The target is an antibiotic biosynthesis monooxygenase from Erythrobacteraceae.

Target sequence: MIVVIGSFRIPPSMVDVMRPVMEAMMNGSRAEEGCIEYTYALDAFDPGLVRVIEKWRDKQALEAHLRTVHIAEWRAQCSALAVSDRELTGYETKDDGFHF

Starting antibody Fv, numbered sequentially along each chain: VH: EVQLVESGGGLVQPGGSLRLSCAASGFTFSQEAMHWVRQAPGKGLEWVAYIFTLIDKTSYADSVKGRFTISADTSKNTAYLQMNSLRAEDTAVYYCARDDMYEIFAFDYWGQGTLVTVSS VL: DIQMTQSPSSLSASVGDRVTITCRASQSINMLLAWYQQKPGKAPKLLIYSASTLYSGVPSRFSGSRSGTDFTLTISSLQPEDFATYYCQQSYSPPETFGQGTKVEIK

Backbone model:
Amino acid sequence: MIVVIGSFRIPPSMVDVMRPVMEAMMNGSRAEEGCIEYTYALDAFDPGLVRVIEKWRDKQALEAHLRTVHIAEWRAQCSALAVSDRELTGYETKDDGFHF
Amino acid sequence: EVQLVESGGGLVQPGGSLRLSCAASGFTFSQEAMHWVRQAPGKGLEWVAYIFTLIDKTSYADSVKGRFTISADTSKNTAYLQMNSLRAEDTAVYYCARDDMYEIFAFDYWGQGTLVTVSS
Amino acid sequence: DIQMTQSPSSLSASVGDRVTITCRASQSINMLLAWYQQKPGKAPKLLIYSASTLYSGVPSRFSGSRSGTDFTLTISSLQPEDFATYYCQQSYSPPETFGQGTKVEIK
């Protein structure tokens, strides 16, 4: 399993404009065959910071995600809406983890 | 500042080998893909190969498949192109390019190129 | 493999002219097309990605558009620094092929 964790910034004044754009990206990604989780979450204390959590079945699923129409549309919107400071880190897990 | 510096080009006879290096600075290999693109004298751009280091995926143009090998050493922040069984048609300037797979999905930074000449 | 057919192969224009360059993909590539500018002896520079999105620092006189598998680069008012060769490239499927290039020359 591939876990991707990271963040990006949007201008705090643009958060309401970005909500439907983020929702479209999450819905498109969650419909992909190899997507286990795809979540954008607003940081509770840092206005304009968005936390990113993704889980992919394997590396091939993650690469296929990068070539989708909905990510290409997302990239165009990010440029138009001044999204910045994107930082993502990927991890390959040895198992599905454990429940607490 | 992002920079890419190619090295290892030169004159080699047909059937010879060369190893090109692309030293990166201003970023660390993590979520980017690295590409090699060549340009024969007076000709257009030809995509050669890429490596996506996050997933260790490689791909090659048919014209070089089986002869060229792309690799990366993340500890040295350097990509490589091993070129074997070189032919006259491989004569070109070889560029390395960074592909920002997540934000842009295009080659946002290029090196200045290194010349490979394959001649008797 | 996806073929990218670029036209014209060359054109002559004057400063201030509107210049249009086209690129046709042999199959659907969605919007996964980039435009590059290259000057003699220099590496290419990214102008446009995702068919129509302007790369940071590129002048607004450059624009890109898509109609199905047909892609267009437009320079609305040609400047002296725009005399160069222009390439399209698809990134939909490896091999990530380039068009043949369009040389824009001073009339």

Every structure and binding outcome here comes from computation, and none has been measured.

With VH Lys57→Arg, the modelled complex seems about as tightly bound as the starting design, which remains the reference. This CDR-H2 lysine lies against target Glu63 and forms a salt bridge with it. Arginine does the same, so either long, positively charged side chain appears to serve equally well.

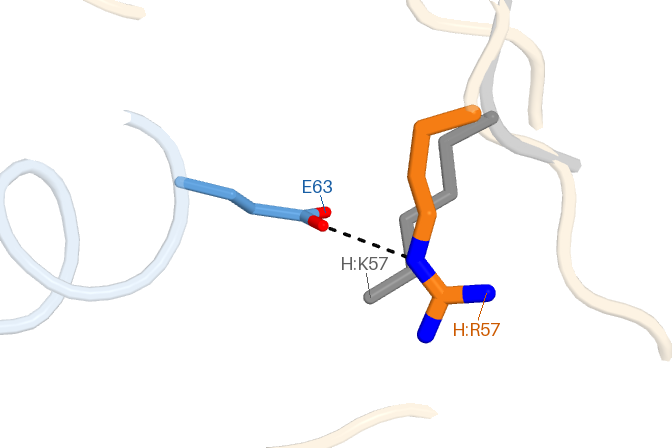
VH Lys57→Arg beside target Glu63, with the old side chain gray, the new one orange and target residues blue. In every panel, a dashed line is a polar contact in that particular model; the text counts only contacts that most of the models share.

The predicted effect on affinity of VH Ile55→Gln with VL Met31→Trp is strongly detrimental, and the pair is dropped. In the reference, Ile55 in CDR-H2 rests on target Lys59 and Glu63, and Met31 in CDR-L1 on target Ala72 and Glu73. The variant cannot be placed reliably, so its contacts are unknown. Glutamine may weaken a nonpolar contact, or tryptophan may be too bulky for its site.

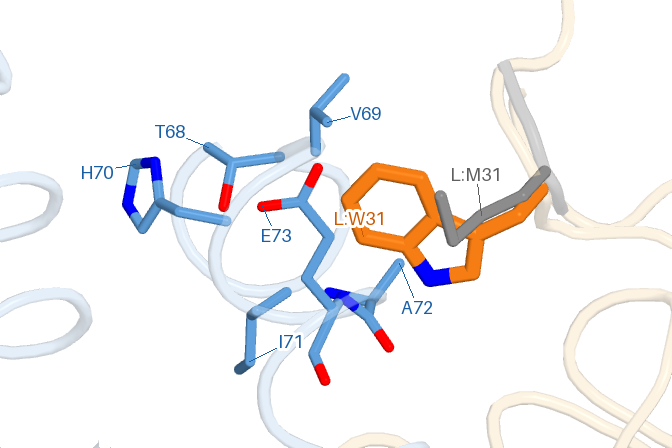
VL Met31→Trp near target Ala72 and Glu73, with the variant laid onto the earlier design's pose.

VL Tyr92→Leu is predicted to be roughly affinity-neutral and is not kept. This CDR-L3 residue hydrogen-bonds to target Arg67 through its backbone, and leucine preserves the bond. The aromatic ring therefore seems to contribute little.

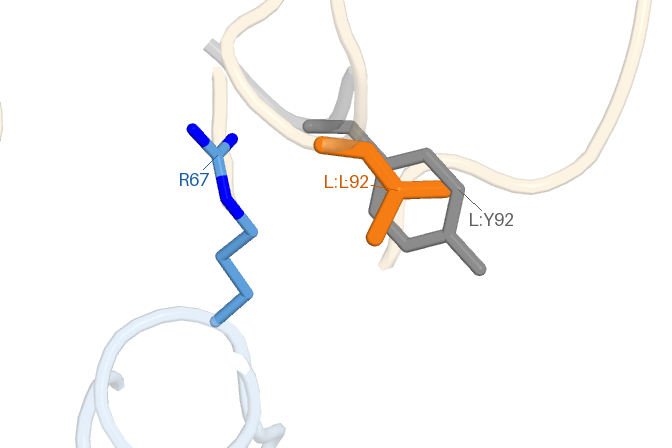
VL Tyr92→Leu beside target Arg67.

Introducing VH Ile55→Thr, VH Tyr102→Phe, VL Tyr49→Arg and VL Ser91→Thr lowers predicted affinity, so the reference stands. Besides Ile55, the changes affect Tyr102 in CDR-H3, which packs against target Leu66 and Leu88 and makes a backbone hydrogen bond to target Arg75. Framework Tyr49 only grazes target Arg75 and Ser79, while the backbone of Ser91 bonds to target Arg67. An arginine near target Arg75 could be repelled, but the variant has no dependable pose and no single change can be blamed.

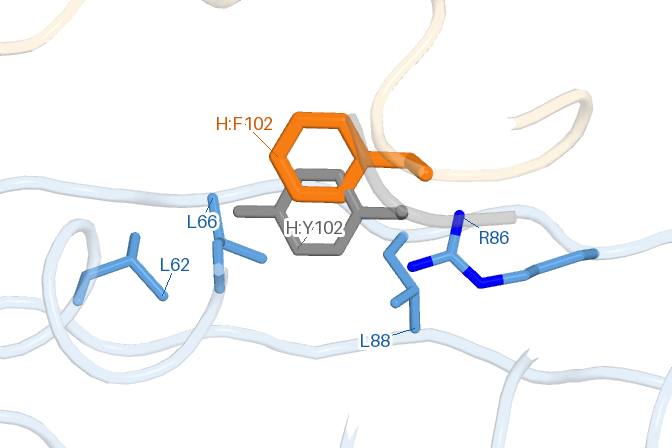
VH Tyr102→Phe among target Leu62, Leu66, Arg86 and Leu88.

With VL Ser50→Thr and VL Pro94→Asp, the complex is predicted to be much more loosely bound, and neither change is kept. Ser50 in CDR-L2 lightly brushes target Ala72 and Arg75, and Pro94 in CDR-L3 lies against target Arg67. Aspartate might seem a natural partner for that arginine, but VL Glu96 already supplies a salt bridge, and a second acid could be costly to bury. With the variant's pose uncertain, this remains conjecture.

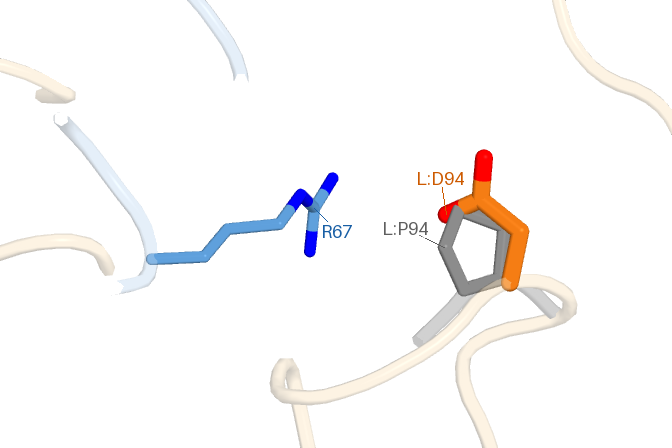
VL Pro94→Asp near target Arg67, with the variant laid onto the earlier design's pose.

The expected effect on affinity of VH Phe52→Trp with VL Met31→Val is beneficial, and this variant becomes the reference. Phe52 in CDR-H2 packs against target Leu66; tryptophan keeps that contact and extends to target Glu63. Valine gives up methionine's packing on target Ala72 and Glu73, leaving only a light touch on Ala72. Broader coverage of the helix by the larger ring is a plausible source of the gain, although the changes are not tested separately.

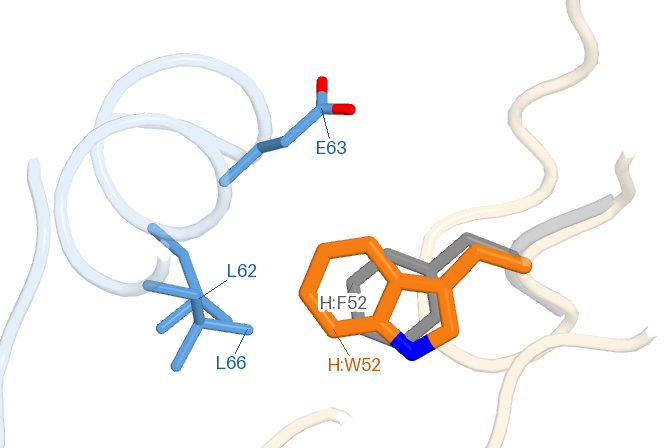
VH Phe52→Trp against target Leu62, Glu63 and Leu66.

The variant combining VH Tyr102→Phe and VL Pro94→Leu is predicted to reduce affinity sharply and is set aside. No reliable pose emerges to show what happens to the contacts of Tyr102 with target Leu66, Leu88 and Arg75, or of Pro94 with target Arg67. Phenylalanine removes only a hydroxyl, which does not make the backbone bond to Arg75, so the old contacts offer no clear explanation. Still, Tyr102→Phe has now appeared in two unfavorable variants.

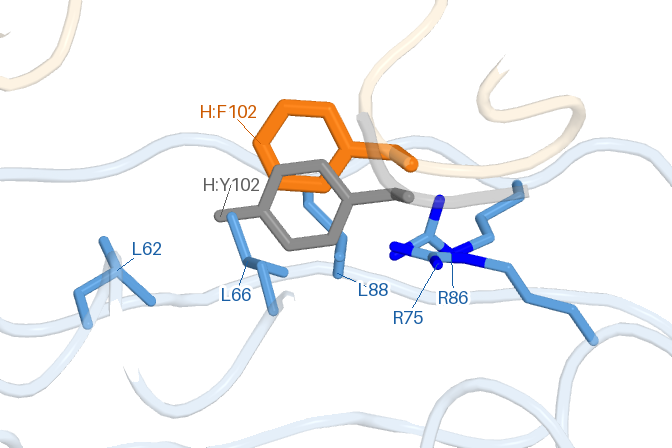
VH Tyr102→Phe among target Leu62, Leu66, Arg75, Arg86 and Leu88.

Introducing VH Lys57→Tyr greatly raises predicted affinity, and the change joins the reference. The salt bridge to target Glu63 disappears, but the ring lies across target Lys59, Gln60 and Glu63. Elsewhere, VH Gln31 gains hydrogen bonds to the backbone of target Arg86 and Leu88, and VH Tyr50 now packs against Glu63, while VH Tyr102 loses its backbone bond to target Arg75. A broad ring covering the nonpolar stems of these polar helix residues seems worth more than a charge pair, perhaps partly because it seats the rest of VH better.

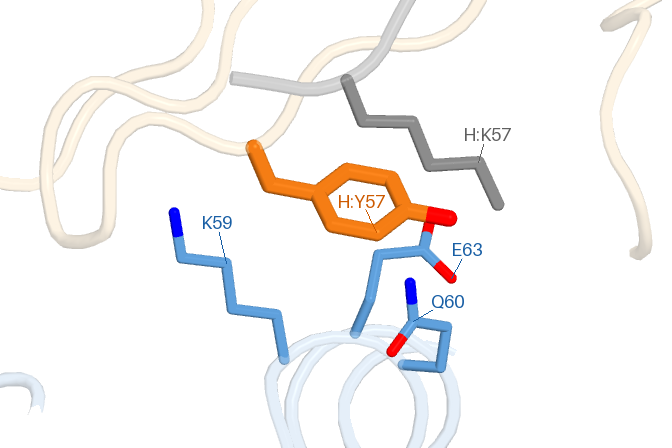
VH Lys57→Tyr against target Lys59, Gln60 and Glu63.

With VH Glu103→Val, the modelled complex seems about as tightly bound as before, and the reference is unchanged. This CDR-H3 glutamate forms a salt bridge with target Arg86, whereas valine only skims target Arg75 and Arg86. The bridge apparently adds little, as is common when charged groups can interact with water instead.

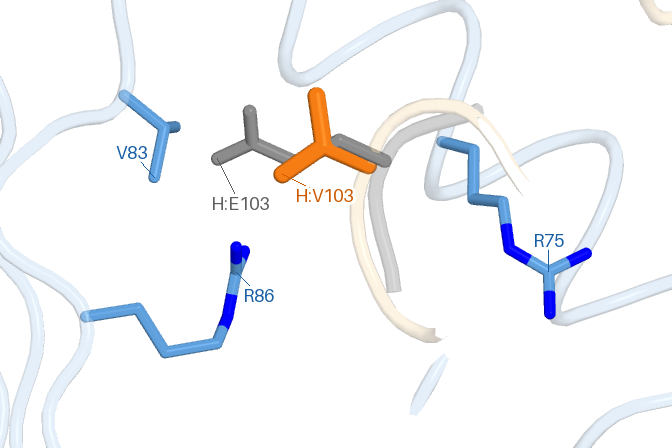
VH Glu103→Val near target Arg75, Val83 and Arg86.

The computed effect on affinity of VH Ile55→Thr, Tyr57→Gly, Asp100→Glu and Phe105→Gly together is severely detrimental, so all are discarded. Gly57 loses the tyrosine's hold on the target helix. In CDR-H3, Phe105 packs against target Leu66, Arg67 and Arg75, but glycine scarcely reaches Arg75. Position 100 makes no lasting contact with either side chain.

The pose shifts. Thr55 gives up isoleucine's backbone bond to target Lys59 and its packing on Leu62, though it gains a hydrogen bond to target Glu63. VH Leu54 also leaves target Leu88. Removing two aromatic rings probably costs more than the new contacts can repay.

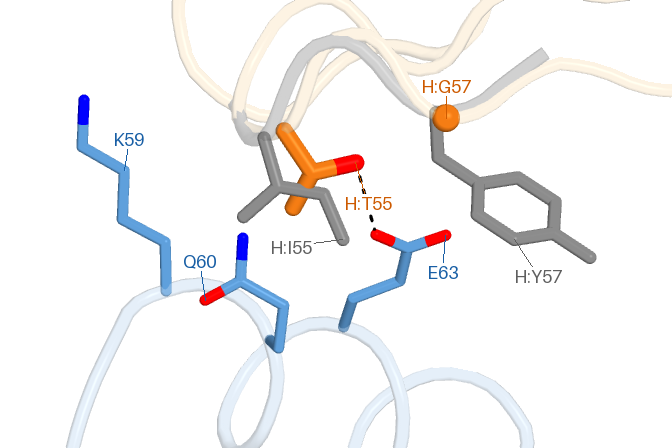
VH Ile55→Thr and Tyr57→Gly near target Lys59, Gln60 and Glu63, with the old binder laid onto the new pose.

VH Asp56→Asn is expected to be essentially affinity-neutral and is not adopted. The backbone of this CDR-H2 aspartate hydrogen-bonds to target Lys59, while asparagine makes only marginal contact. Neither that bond nor the negative charge seems important.

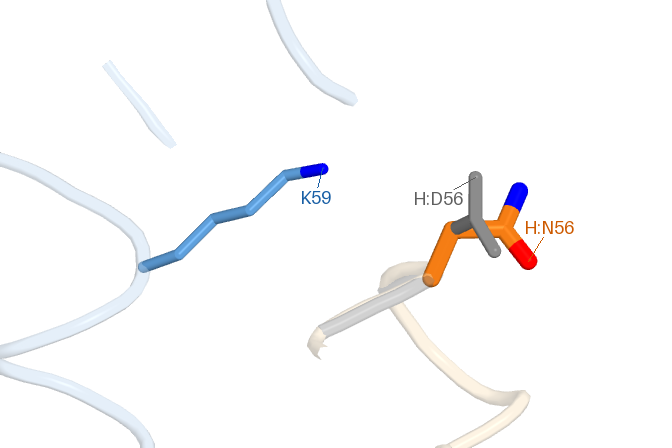
VH Asp56→Asn beside target Lys59.

Introducing VH Ile55→Leu, VH Asp56→Asn, VH Tyr57→Leu and VL Ser91→Asn greatly lowers predicted affinity, and the reference stays. Leu55 keeps the contacts with target Lys59 but loses Leu62, Leu57 no longer reaches target Gln60, and Asn56 makes no steady contact. Asn91 retains the backbone bond to target Arg67. VH Tyr50 also loses its packing on target Glu63 and its hydrogen bond to Arg67. Since Asp56→Asn is tolerated alone, poorer fit at 55 and 57 is a likely cause, suggesting that shape matters as well as hydrophobicity.

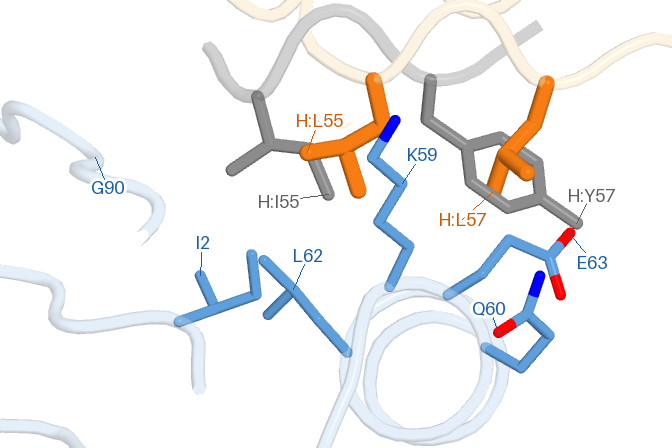
VH Ile55→Leu and Tyr57→Leu near target Lys59, Gln60, Leu62 and Glu63.

With VH Tyr57→Asp, the complex is predicted to be more loosely bound, so tyrosine is retained. Aspartate still touches target Glu63 but brings a like charge close to it, and it loses target Lys59 and Gln60. VH Tyr50 again loses its packing on Glu63 and its bond to target Arg67. Repulsion and reduced coverage probably both contribute.

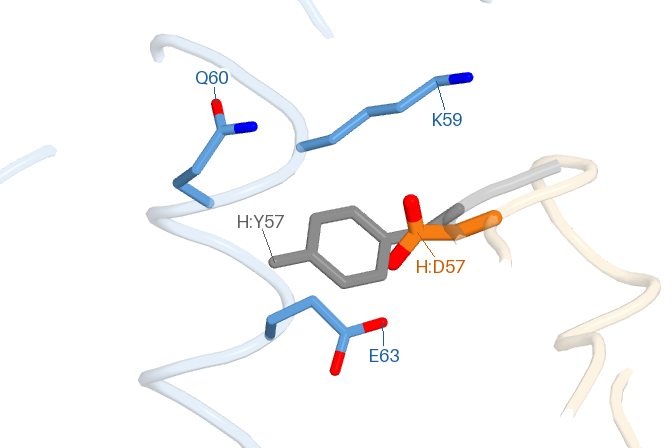
VH Tyr57→Asp beside target Lys59, Gln60 and Glu63.

For VL Tyr92→Asp, little effect on affinity is expected, and the change is not carried forward. In this reference the tyrosine only grazes target Arg67, and aspartate does likewise without forming a salt bridge. VH Tyr50 loses its hydrogen bond to Arg67 at no evident cost. Together with the earlier leucine, this suggests that VL 92 is permissive.

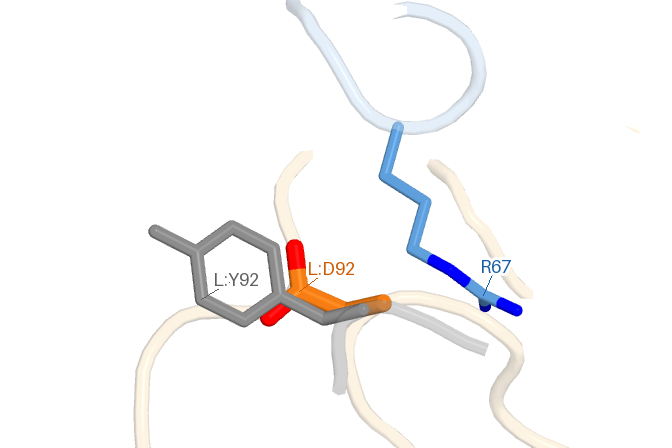
VL Tyr92→Asp near target Arg67.

The variant with VH Glu103→Thr and VH Phe105→Ile is predicted to be strongly affinity-reducing and is dropped. Its pose is too uncertain for contacts to be read. The changes remove the salt bridge to target Arg86 and the ring that meets target Leu66, Arg67 and Arg75. Because valine has already shown that bridge to be dispensable, suspicion falls mainly on Ile105, whose branched side chain cannot offer arginines a flat aromatic face.

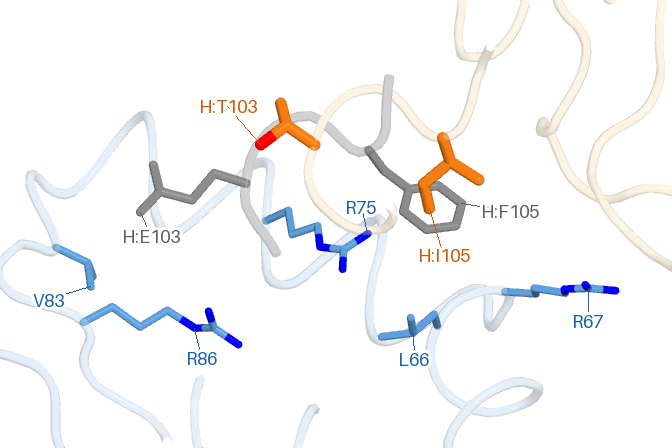
VH Phe105→Ile and Glu103→Thr near target Leu66, Arg67, Arg75, Val83 and Arg86.

Introducing VH Tyr50→Met sharply lowers predicted affinity, and the change is rejected. This CDR-H2 tyrosine packs against target Glu63 and hydrogen-bonds to Glu63 and Arg67; methionine makes only glancing contact with them. The pose adjusts, and VH Gln31 loses its bonds to the backbone of target Arg86 and Leu88, while VH Leu54 loses Leu88. New contacts, including a salt bridge from VH Asp99 to target Arg67, do not compensate. Since the Tyr50 bond to Arg67 can be lost harmlessly, its grip on Glu63 is probably the more important role.

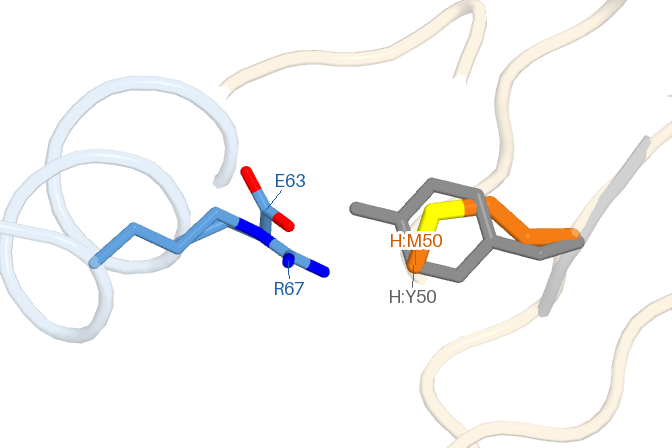
VH Tyr50→Met near target Glu63 and Arg67, with the old binder laid onto the new pose.

With VH Glu103→Val, VH Ile104→Thr, VL Leu32→Phe and VL Pro94→Leu, the modelled complex seems more tightly bound, and the variant becomes the reference. In CDR-L1, Phe32 keeps leucine's contact with target Arg67 and adds Thr68 and Ala72. Leu94 rests on Arg67 as proline does. Val103 gives up the salt bridge to target Arg86, and Thr104 loses a faint contact with target Arg75.

The wider reach of Phe32 is the most visible explanation, though it is not isolated. Leu94 is tolerated here, which points further toward VH Tyr102→Phe as the trouble in their earlier pairing.

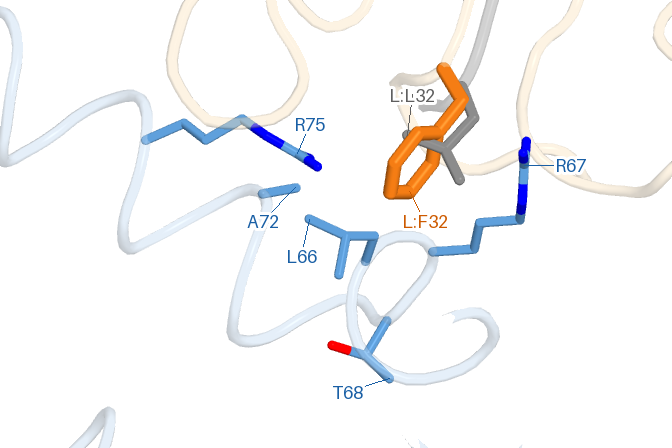
VL Leu32→Phe among target Leu66, Arg67, Thr68, Ala72 and Arg75.

This reference is the best design overall, with a confidently modelled interface and much stronger predicted binding than the start. It carries VH Phe52→Trp, Lys57→Tyr, Glu103→Val and Ile104→Thr, together with VL Met31→Val, Leu32→Phe and Pro94→Leu.

Final sequence: VH: EVQLVESGGGLVQPGGSLRLSCAASGFTFSQEAMHWVRQAPGKGLEWVAYIWTLIDYTSYADSVKGRFTISADTSKNTAYLQMNSLRAEDTAVYYCARDDMYVTFAFDYWGQGTLVTVSS VL: DIQMTQSPSSLSASVGDRVTITCRASQSINVFLAWYQQKPGKAPKLLIYSASTLYSGVPSRFSGSRSGTDFTLTISSLQPEDFATYYCQQSYSLPETFGQGTKVEIK

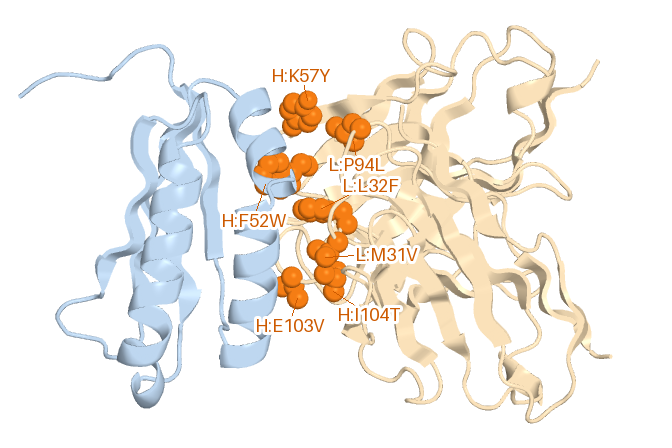
The whole final complex, with the target pale blue, the binder pale orange and side chains that differ from the start as orange spheres.

The predictions favor broad aromatic coverage of the target helix from Lys59 to Arg67. The best-supported choices are tyrosine at VH 57, across target Lys59, Gln60 and Glu63, and tyrosine at VH 50, packing against and hydrogen-bonding to Glu63. Combined changes also support tryptophan at VH 52 and isoleucine at VH 55 on this helix, phenylalanine at VH 105 against target Leu66, Arg67 and Arg75, and phenylalanine at VL 32 against target Arg67, Thr68 and Ala72.

In the final model, VH Tyr102, Leu54 and Gln31 hold the target strand around Leu88, and VL Glu96 and the backbone of VL Ser91 engage target Arg67. These contacts are worth preserving, although their individual contributions are untested. VH 56, VH 103 and VL 92 appear to offer more freedom.

The predictions argue against an acid at VH 57 and against replacing the rings at VH 50, 57 or 105 with smaller or aliphatic side chains. They also suggest caution about removing the hydroxyl of VH Tyr102. On this charged surface, well-fitted packing generally appears to matter more than keeping every salt bridge.